Changing a minibinder against a bacterial S4 domain protein

Our target is a bacterial RNA-binding S4 domain-containing protein.

Target sequence: MKRQKSRLDVLLVTRGLAPSRQKAQAMIMSGVVLVNDVPCVKSGTLVGSESNLRIKGEVSRFVGRGGDKIDKVIDEFGISLENCVAIDVGSSTGGFTDCLLQRGAKLVYAVDVGTNQLDYKLRSDSRVVVMEQTNIKDVCKEDFDPSPSFATIDVSFIGLEQVLPKVFSVLEDGAEVLALVKPQFELGKELVGKGGLVRDPELQARAVSKVEAFSEDLGFNFRGSIPAALKGAKSGNQEHFVFLQKP

Starting minibinder: MKTIEELKKENAHEYELLKNSKPDYVEDQLEKRGFYLPEDSENEELIEEYEKLSEEILDEEFEIILKFR

Predicted structure:
């Protein structure tokens, strides 16, 4: 009998060592994948399907780094996502979407203004409704059937006051929201430092308080806030998650 | 139609905000394109390609964000 062989990138995914084929290919090319304890850097390489595969170092469970950030926050706030319908506003590569799915969401609307940004694993997943080239400000409640009971928001260049009214309108009563407050997009230009950085904790707190007040004026219950984790040596501005509930 | 370089000159503050707000996005997009640079790499050709691709990714995102702002 001939021994079975598989593409290394496919085998990494089927064994749960990489979150998608695209990520697996990047990992292989960087030299972190060992096949029978020997580095292999060609992603299309055929290897024995019984080969011993190891990864040097830590590997994210999610297609995008955002997944790691929100994963911890979901635990901190004790949020249950089993069988929920979620909307991911600013889905980008899909880190948040991927995290919601792994935590048991049955359907995720992935909304983004961009094109072809969502990882193919998610784009081809039947639980994901891909809504690229879509500005959240232009949607209506009727675009979402079933209605979402959970929302994540990660947008740039606009304050959350331009997004939250529409999100409020499309959510079910009782729905919960995790939104990223980005101080550089919430504060006036005169308060944002050189290079677009907001390092002052007092200014960061002011940005969070602004969003809290606006959210409550809309009708949300403010449930709390937590600093988002910074990743890597090239960390940008300190972001904060706010946790909201539509009564 | 304005070029990306004209847009960056006219919106320099906003470009700087983007550059500093989305390091995770840039890394995710590089990996989606099959590019991965180890932190301790000393390979000058890979480092140059990393920087070039990173700028291309930021430029593409910048045009989209300005259009939908």
């Amino acid at each position: 009998m001939k021994r079975q062989k598989s593409r290394l990138d496919v085998l990494l995914v089927t064994r749960g060592l990489a979150p998608s084929r695209q990520k697996a290919q990047a990992m292989i090319m960087s030299g972190v994948v060992l096949v029978n304890d020997v580095p292999c850097v060609k992603s299309g390489t055929l290897v024995g399907s019984e080969s011993n595969l190891r990864i040097k170092g830590e590997v994210s469970r999610f297609v995008g780094r955002g997944g790691d950030k929100i994963d911890k926050v979901i635990d901190e706030f004790g949020i249950s996502l089993e069988n929920c319908v979620a909307i991911d506003v600013g889905s980008s590569t899909g880190g948040f979407t991927d995290c919601l799915l792994q935590r048991g969401a049955k359907l995720v609307y992935a909304v983004d203004v961009g094109t072809n940004q969502l990882d193919y694993k998610l784009r081809s997943d039947s639980r994901v409704v891909v809504m690229e080239q879509t500005n959240i400000k232009d949607v209506c409640k009727e675009d979402f059937d079933p209605s979402p009971s959970f929302a994540t928001i990660d947008v740039s260049f606009i304050g959350l006051e331009q997004v939250l009214p529409k999100v409020f309108s499309v959510l079910e009563d009782g729905a919960e929201v995790l939104a990223l407050v980005k101080p550089q997009f919430e504060l006036g230009k005169e308060l944002v430092g050189k290079g677009g950085l907001v390092r002052d904790p007092e200014l960061q707190a002011r940005a969070v308080s602004k969003v809290e007040a606006f959210s409550e004026d809309l009708g949300f219950n403010f449930r709390g806030s937590i600093p988002a984790a910074l990743k890597g040596a090239k960390s940008g501005n300190q972001e904060h998650f706010v946790f909201l509930q539509k009564p | 139609m304005k070029t990306i370089e004209e847009l960056k000159k006219e919106n320099a503050h906003e470009y700087e905000l983007l550059k500093n707000s989305k390091p995770d996005y840039v890394e995710d997009q590089l990996e989606k394109r099959g590019f991965y640079l180890p932190e301790d790499s000393e390979n000058e050709e890979l480092i140059e390609e990393y920087e070039k691709l990173s700028e291309e990714i930021l430029d593409e995102e910048f045009e989209i964000i300005l259009k939908f702002r």

Every structure and outcome here is computed, so the verdicts reflect predicted interface scores and no measurement of affinity.

We begin by changing the binder's leucine 17 to phenylalanine and glutamate 27 to arginine. The calculation disfavors this variant relative to the start. Leu17 originally rests against the target's Gln184, Phe185 and Gly196, and Glu27 against its Arg65. The variant cannot be placed reliably, so crowding by the ring and repulsion between arginines are only possibilities. The starting design remains the current lead.

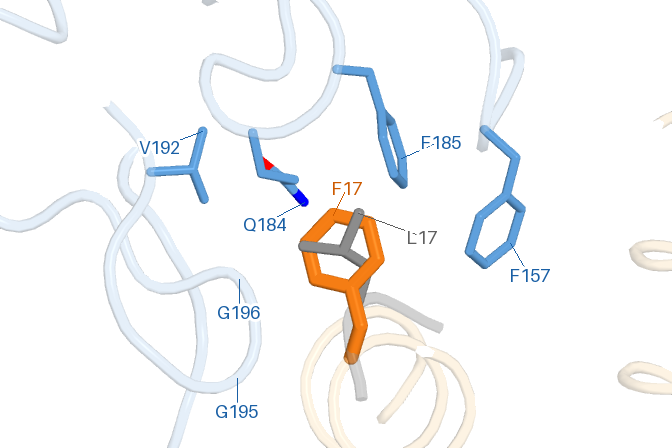
Leucine 17 to phenylalanine near the target's Gln184, Phe185 and Gly196, with the old side chain gray, the new one orange and target residues blue. The close-ups each come from a single predicted structure, whose polar contacts are dashed; the discussion ignores those that don't recur across predictions.

Next come glutamate 14 to aspartate and glycine 34 to leucine. The pair is computed to be unfavorable. In the current lead, Glu14 touches the target's Phe157, while Gly34, in a binder loop, grazes its Met29. No dependable complex emerges. The loop may need glycine's flexible backbone, but we cannot separate the two changes.

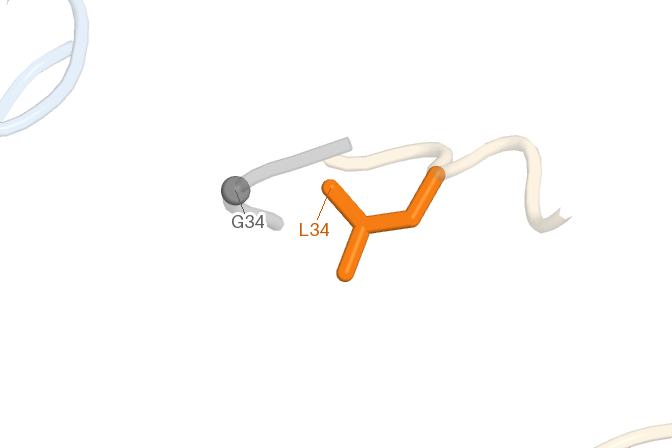
Glycine 34 to leucine, overlaid on the earlier pose, with no target residue near enough to draw.

Now take glutamate 14 to alanine with lysine 32 to methionine. This variant is far superior by the score and becomes the current lead. Lys32 makes hydrogen bonds with the target's Gln22, Asn116 and Gln117, but holds its positive charge near the target's Arg123. Met32 instead lies against the target's Asp119, while Ala14 only brushes Phe157. The binder's Leu17 also gains contact with Phe157, and its Gln29 bonds to the Gln117 backbone. Relief of charge repulsion is a plausible reason, though either change could contribute.

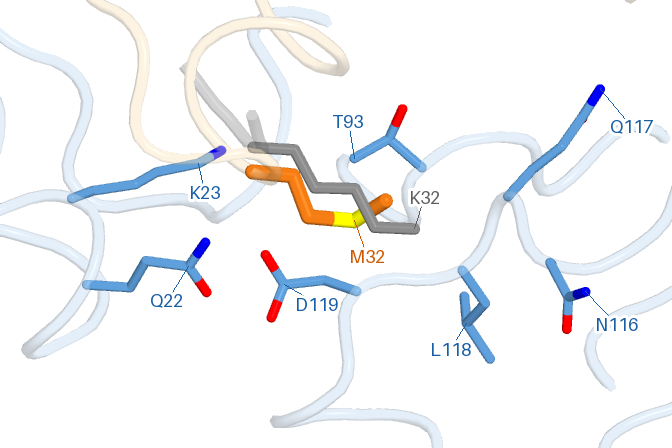
Lysine 32 to methionine, with the target's Gln22, Asn116, Gln117 and Asp119.

Carrying Ala14 and Met32 forward, we try leucine 17 to phenylalanine with glutamate 27 to aspartate. The result is inferior by the score. Asp27 stays against the target's Arg65 and adds a salt bridge to its Lys234. Phe17, however, trades the target's Phe157, Gln184 and Phe185 for Val192 and Gly195, suggesting that a rigid ring fits poorly where leucine sits.

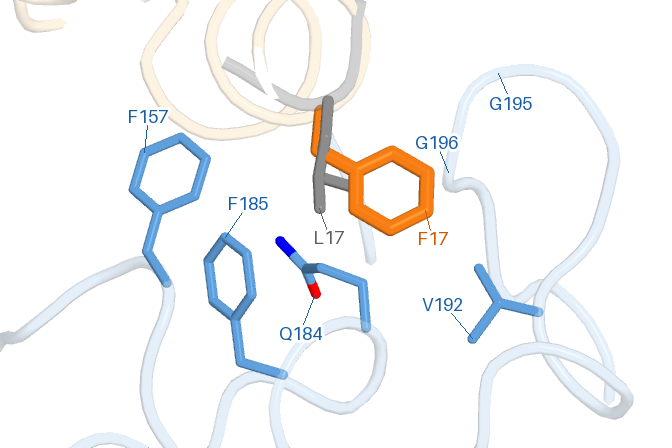
Leucine 17 to phenylalanine among the target's Phe157, Phe185, Val192 and Gly195.

Our next variant changes leucine 18 to alanine, glutamate 31 to tyrosine, glycine 34 to histidine and phenylalanine 68 to serine. It is strongly disfavored by the calculation. In the current lead, Leu18 and Phe68 cover the target's Phe157 and Val113, and Glu31 forms a salt bridge with its Arg65. Removing hydrophobic bulk and a charge pair together could explain the loss, but the variant's placement is too uncertain to tell.

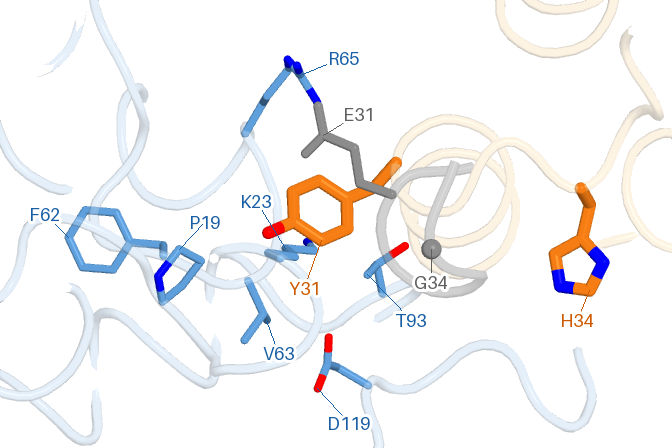
Glutamate 31 to tyrosine and glycine 34 to histidine, overlaid on the earlier pose near the target's Lys23 and Arg65.

Consider leucine 17 to methionine with tyrosine 36 to phenylalanine. The score is essentially unchanged, and the current lead stays. Flexible Met17 keeps all of leucine's target neighbors. Phe36 still meets the target's Ala26 and Ser30 and adds Met27, so the tyrosine hydroxyl appears dispensable.

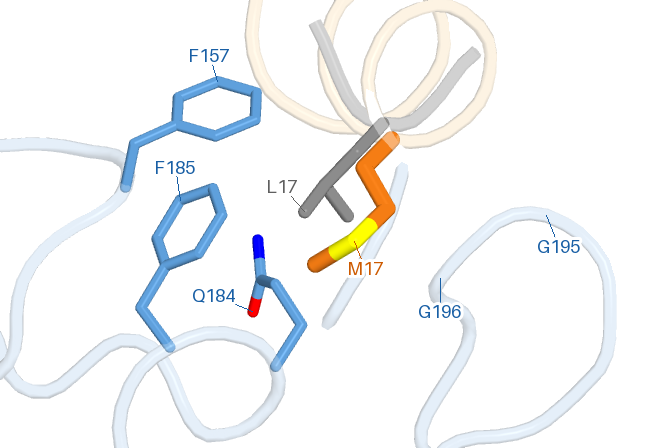
Leucine 17 to methionine beside the target's Phe157, Gln184, Phe185 and Gly196.

We turn to glutamate 16 to tryptophan, leucine 17 to glutamate, glycine 34 to serine and phenylalanine 68 to leucine. Together they are computed to be highly unfavorable. Glu16 and Gly34 scarcely reach the target in the current lead, whereas Leu17 meets its Phe157 and Phe185, and Phe68 its Val113. A charge beside those aromatic rings is a likely cost, although we have no trustworthy pose to confirm it.

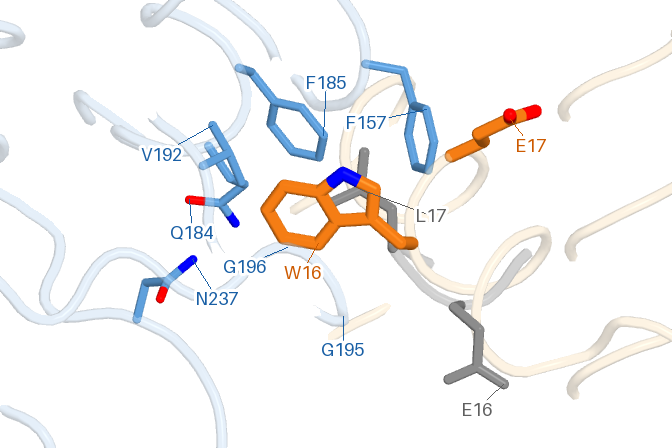
Leucine 17 to glutamate and glutamate 16 to tryptophan, overlaid on the earlier pose near the target's Phe157, Phe185 and Gly195.

What about leucine 18 to methionine with arginine 33 to glutamate? The calculation disfavors it. Binder position 33 has no persistent target contact with either side chain. Met18 loses leucine's hold on the target's Phe157, and neighboring Leu17 loses that ring too. Although the binder's Ala14 now touches it, poorer coverage of Phe157 may be the cause.

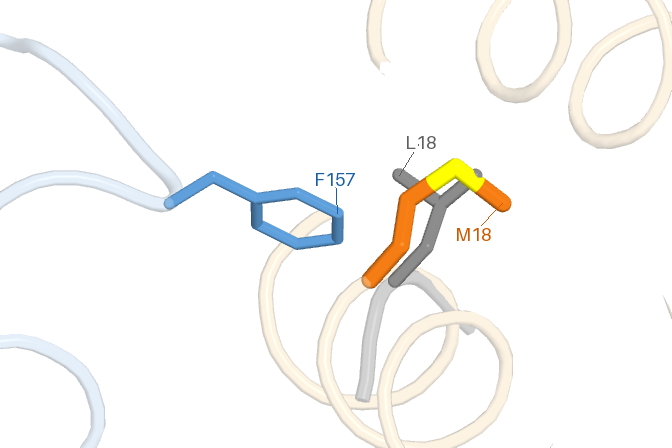
Leucine 18 to methionine, with the target's Phe157.

Now we combine alanine 14 to glutamate, aspartate 28 to glutamate, methionine 32 to lysine and tyrosine 36 to phenylalanine. This is far inferior by the score, and no reliable pose is found. It undoes the earlier favorable pair and lengthens Asp28, which in the current lead nestles against the target's Gly64, Arg65 and Thr93, bonding to both the backbone and the charged side chain of Arg65. The reversal could explain much of the drop, and the longer acid may also fit badly.

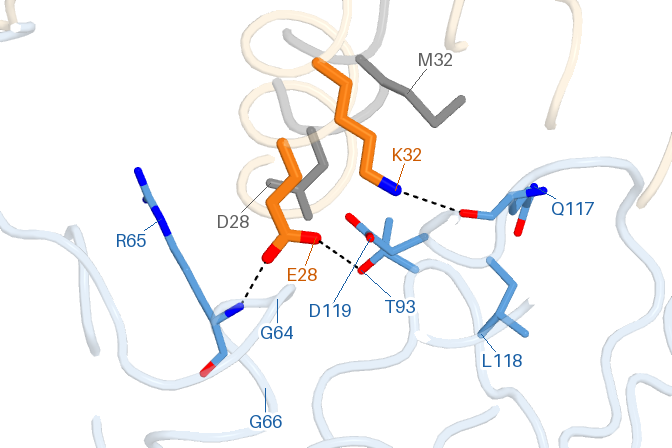
Aspartate 28 to glutamate and methionine 32 to lysine, with the target's Arg65, Thr93 and Asp119.

Another variant pairs aspartate 28 to leucine with tyrosine 36 to phenylalanine. The calculation strongly disfavors it and gives no convincing complex. Leucine can supply neither the salt bridge nor the side-chain hydrogen bond to the target's Arg65. Since we have seen Phe36 tolerated alongside Met17, suspicion falls on losing Asp28.

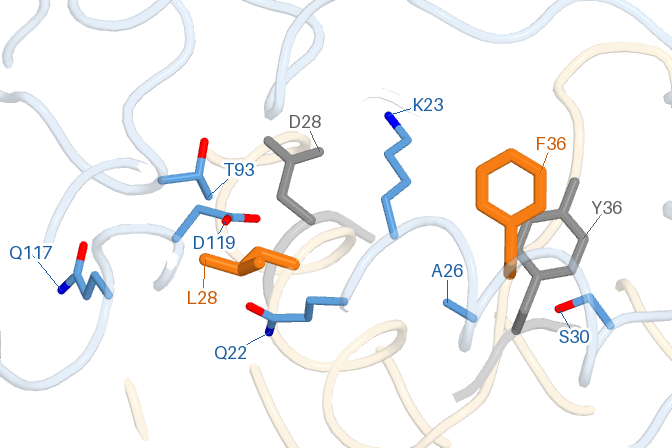
Aspartate 28 to leucine and tyrosine 36 to phenylalanine, with the target's Lys23, Ala26, Ser30 and Thr93.

Then come aspartate 28 to asparagine and isoleucine 64 to histidine. They are computed to be very unfavorable, leaving the binder's position unresolved. Asparagine keeps aspartate's size but lacks the charge that pairs with the target's Arg65. That again points to Asp28, although Ile64 lies on the target's Val113 and Gly114, where a more polar histidine could also hurt.

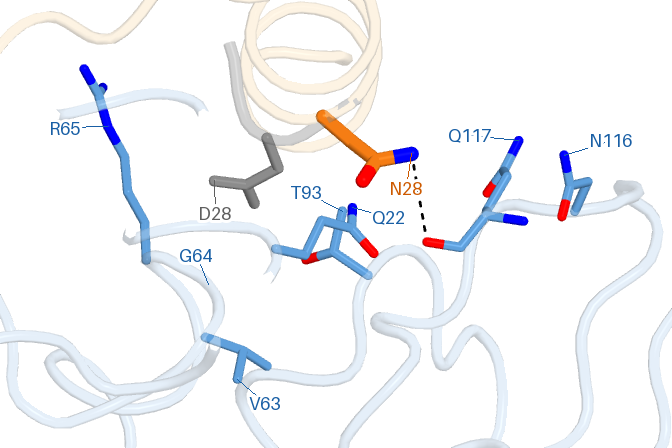
Aspartate 28 to asparagine, with the target's Gly64, Arg65 and Thr93.

We move to alanine 14 to aspartate with proline 23 to lysine. This variant is favored by the calculation and becomes the current lead. Asp14 makes fuller contact with the target's Phe157, and the binder's Glu16 settles against the target's Gly195. Binder position 23 holds no steady contact before or after, but removing a proline may help its helix. Asp14's presence here also hints that Leu34 is the problem in their earlier pairing.

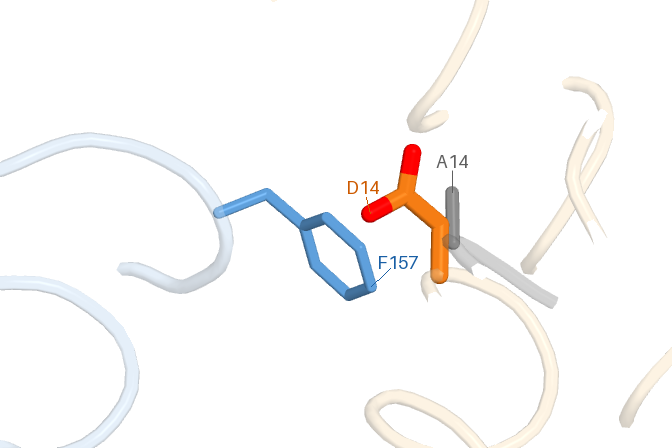
Alanine 14 to aspartate beside the target's Phe157.

On that background, we change leucine 17 to alanine and leucine 18 to phenylalanine. The variant scores about level and is not kept. Ala17 still touches the target's Gln184, Phe185 and Gly196 but loses Phe157, which Phe18 retains and the binder's Phe62 now reaches. Asp14 gains a salt bridge to the target's Lys189, while the binder's Ser21 loses its hydrogen bond to Gln184. The gains and losses may cancel.

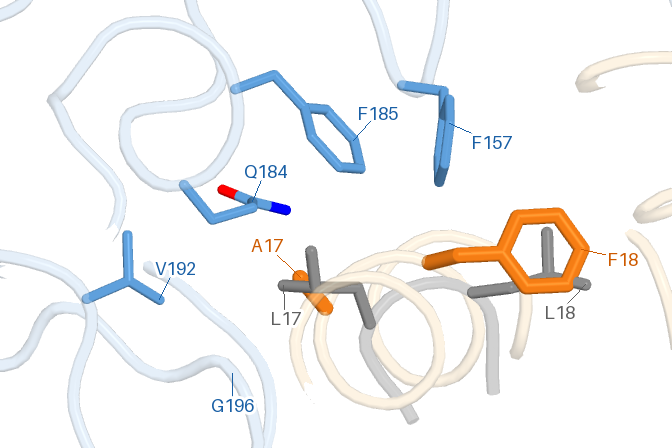
Leucine 17 to alanine and leucine 18 to phenylalanine, with the target's Phe157, Gln184 and Phe185.

Next is methionine 32 to glutamate with glutamate 61 to histidine. By the score, it is far inferior. Glu32 puts a negative charge against the target's Asp119, where methionine is neutral, and His61 loses glutamate's hydrogen bond to the target's Gln117. Both the repulsion and the missing bond may matter.

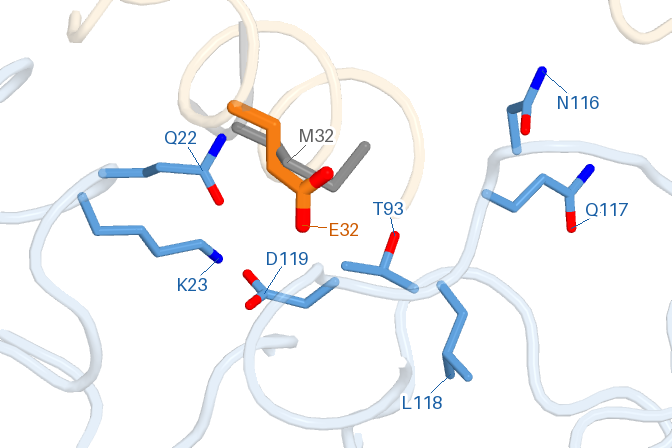
Methionine 32 to glutamate near the target's Gln117 and Asp119.

Now consider leucine 17 to methionine, leucine 18 to phenylalanine, tyrosine 25 to phenylalanine and isoleucine 65 to asparagine. The combination is computed to be favorable and becomes the current lead. Met17 gives up the target's Phe157 but adds Lys189, Val192 and a hydrogen bond from its own backbone to Gln184. Phe18 covers the target's Ser156 as well as Phe157. Phe25 loses tyrosine's hydrogen bond to the target's Gln117 but stays against it and reaches Ser92, while Asn65 keeps isoleucine's contact with Phe157. The binder's His13 and Asp14 also form new bonds to Lys189. Broader contact may explain the gain, but no single change can claim it.

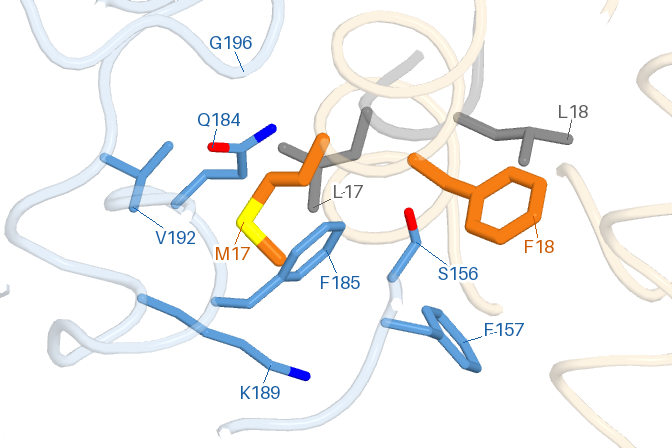
Leucine 17 to methionine and leucine 18 to phenylalanine among the target's Ser156, Phe157, Gln184, Lys189 and Val192.

This variant is the best overall, far superior to the start by the score, with a confidently predicted interface. It differs from the start in carrying Asp14, Met17, Phe18, Lys23, Phe25, Met32 and Asn65.

Final sequence: MKTIEELKKENAHDYEMFKNSKKDFVEDQLEMRGFYLPEDSENEELIEEYEKLSEEILDEEFEINLKFR

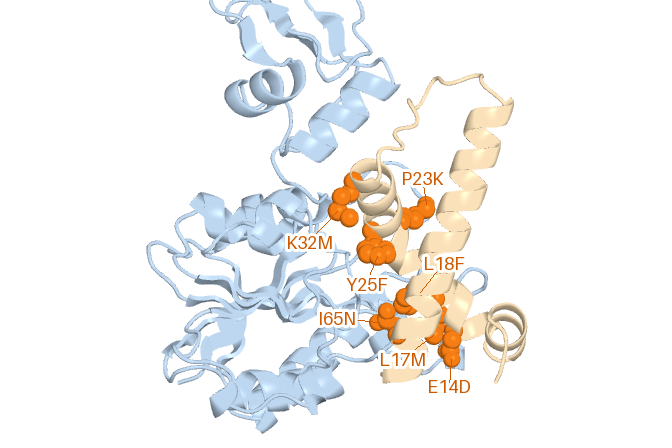
The whole final complex, with the target pale blue, the binder pale orange and side chains that differ from the start as orange spheres.

So what does this target want? The predictions favor an interface carried mainly by the binder's second helix, with acids at positions 27, 28 and 31 around the target's Arg65 and Lys23. Asp28 looks especially important, as every variant replacing it fares much worse, though none changes it alone. At binder position 32, near the target's Asp119 and Arg123, the favored designs carry neutral methionine rather than either charge.

The predictions also favor covering the target's Phe157 and Phe185, with a nonpolar, nonaromatic side chain such as methionine or leucine at binder position 17, and leucine or phenylalanine at 18. In the best design, Asp14 pairs with the target's Lys189, Gln29 and Glu61 hydrogen-bond to its Gln117, Tyr36 lies on its Ala26 and Ser30, and Ile64 and Phe68 cover its Val113. With the caution that the changes always come in groups, the calculations argue against phenylalanine or glutamate at binder position 17, replacing the loop's Gly34, a charge at 32, and giving up the short acid at 28.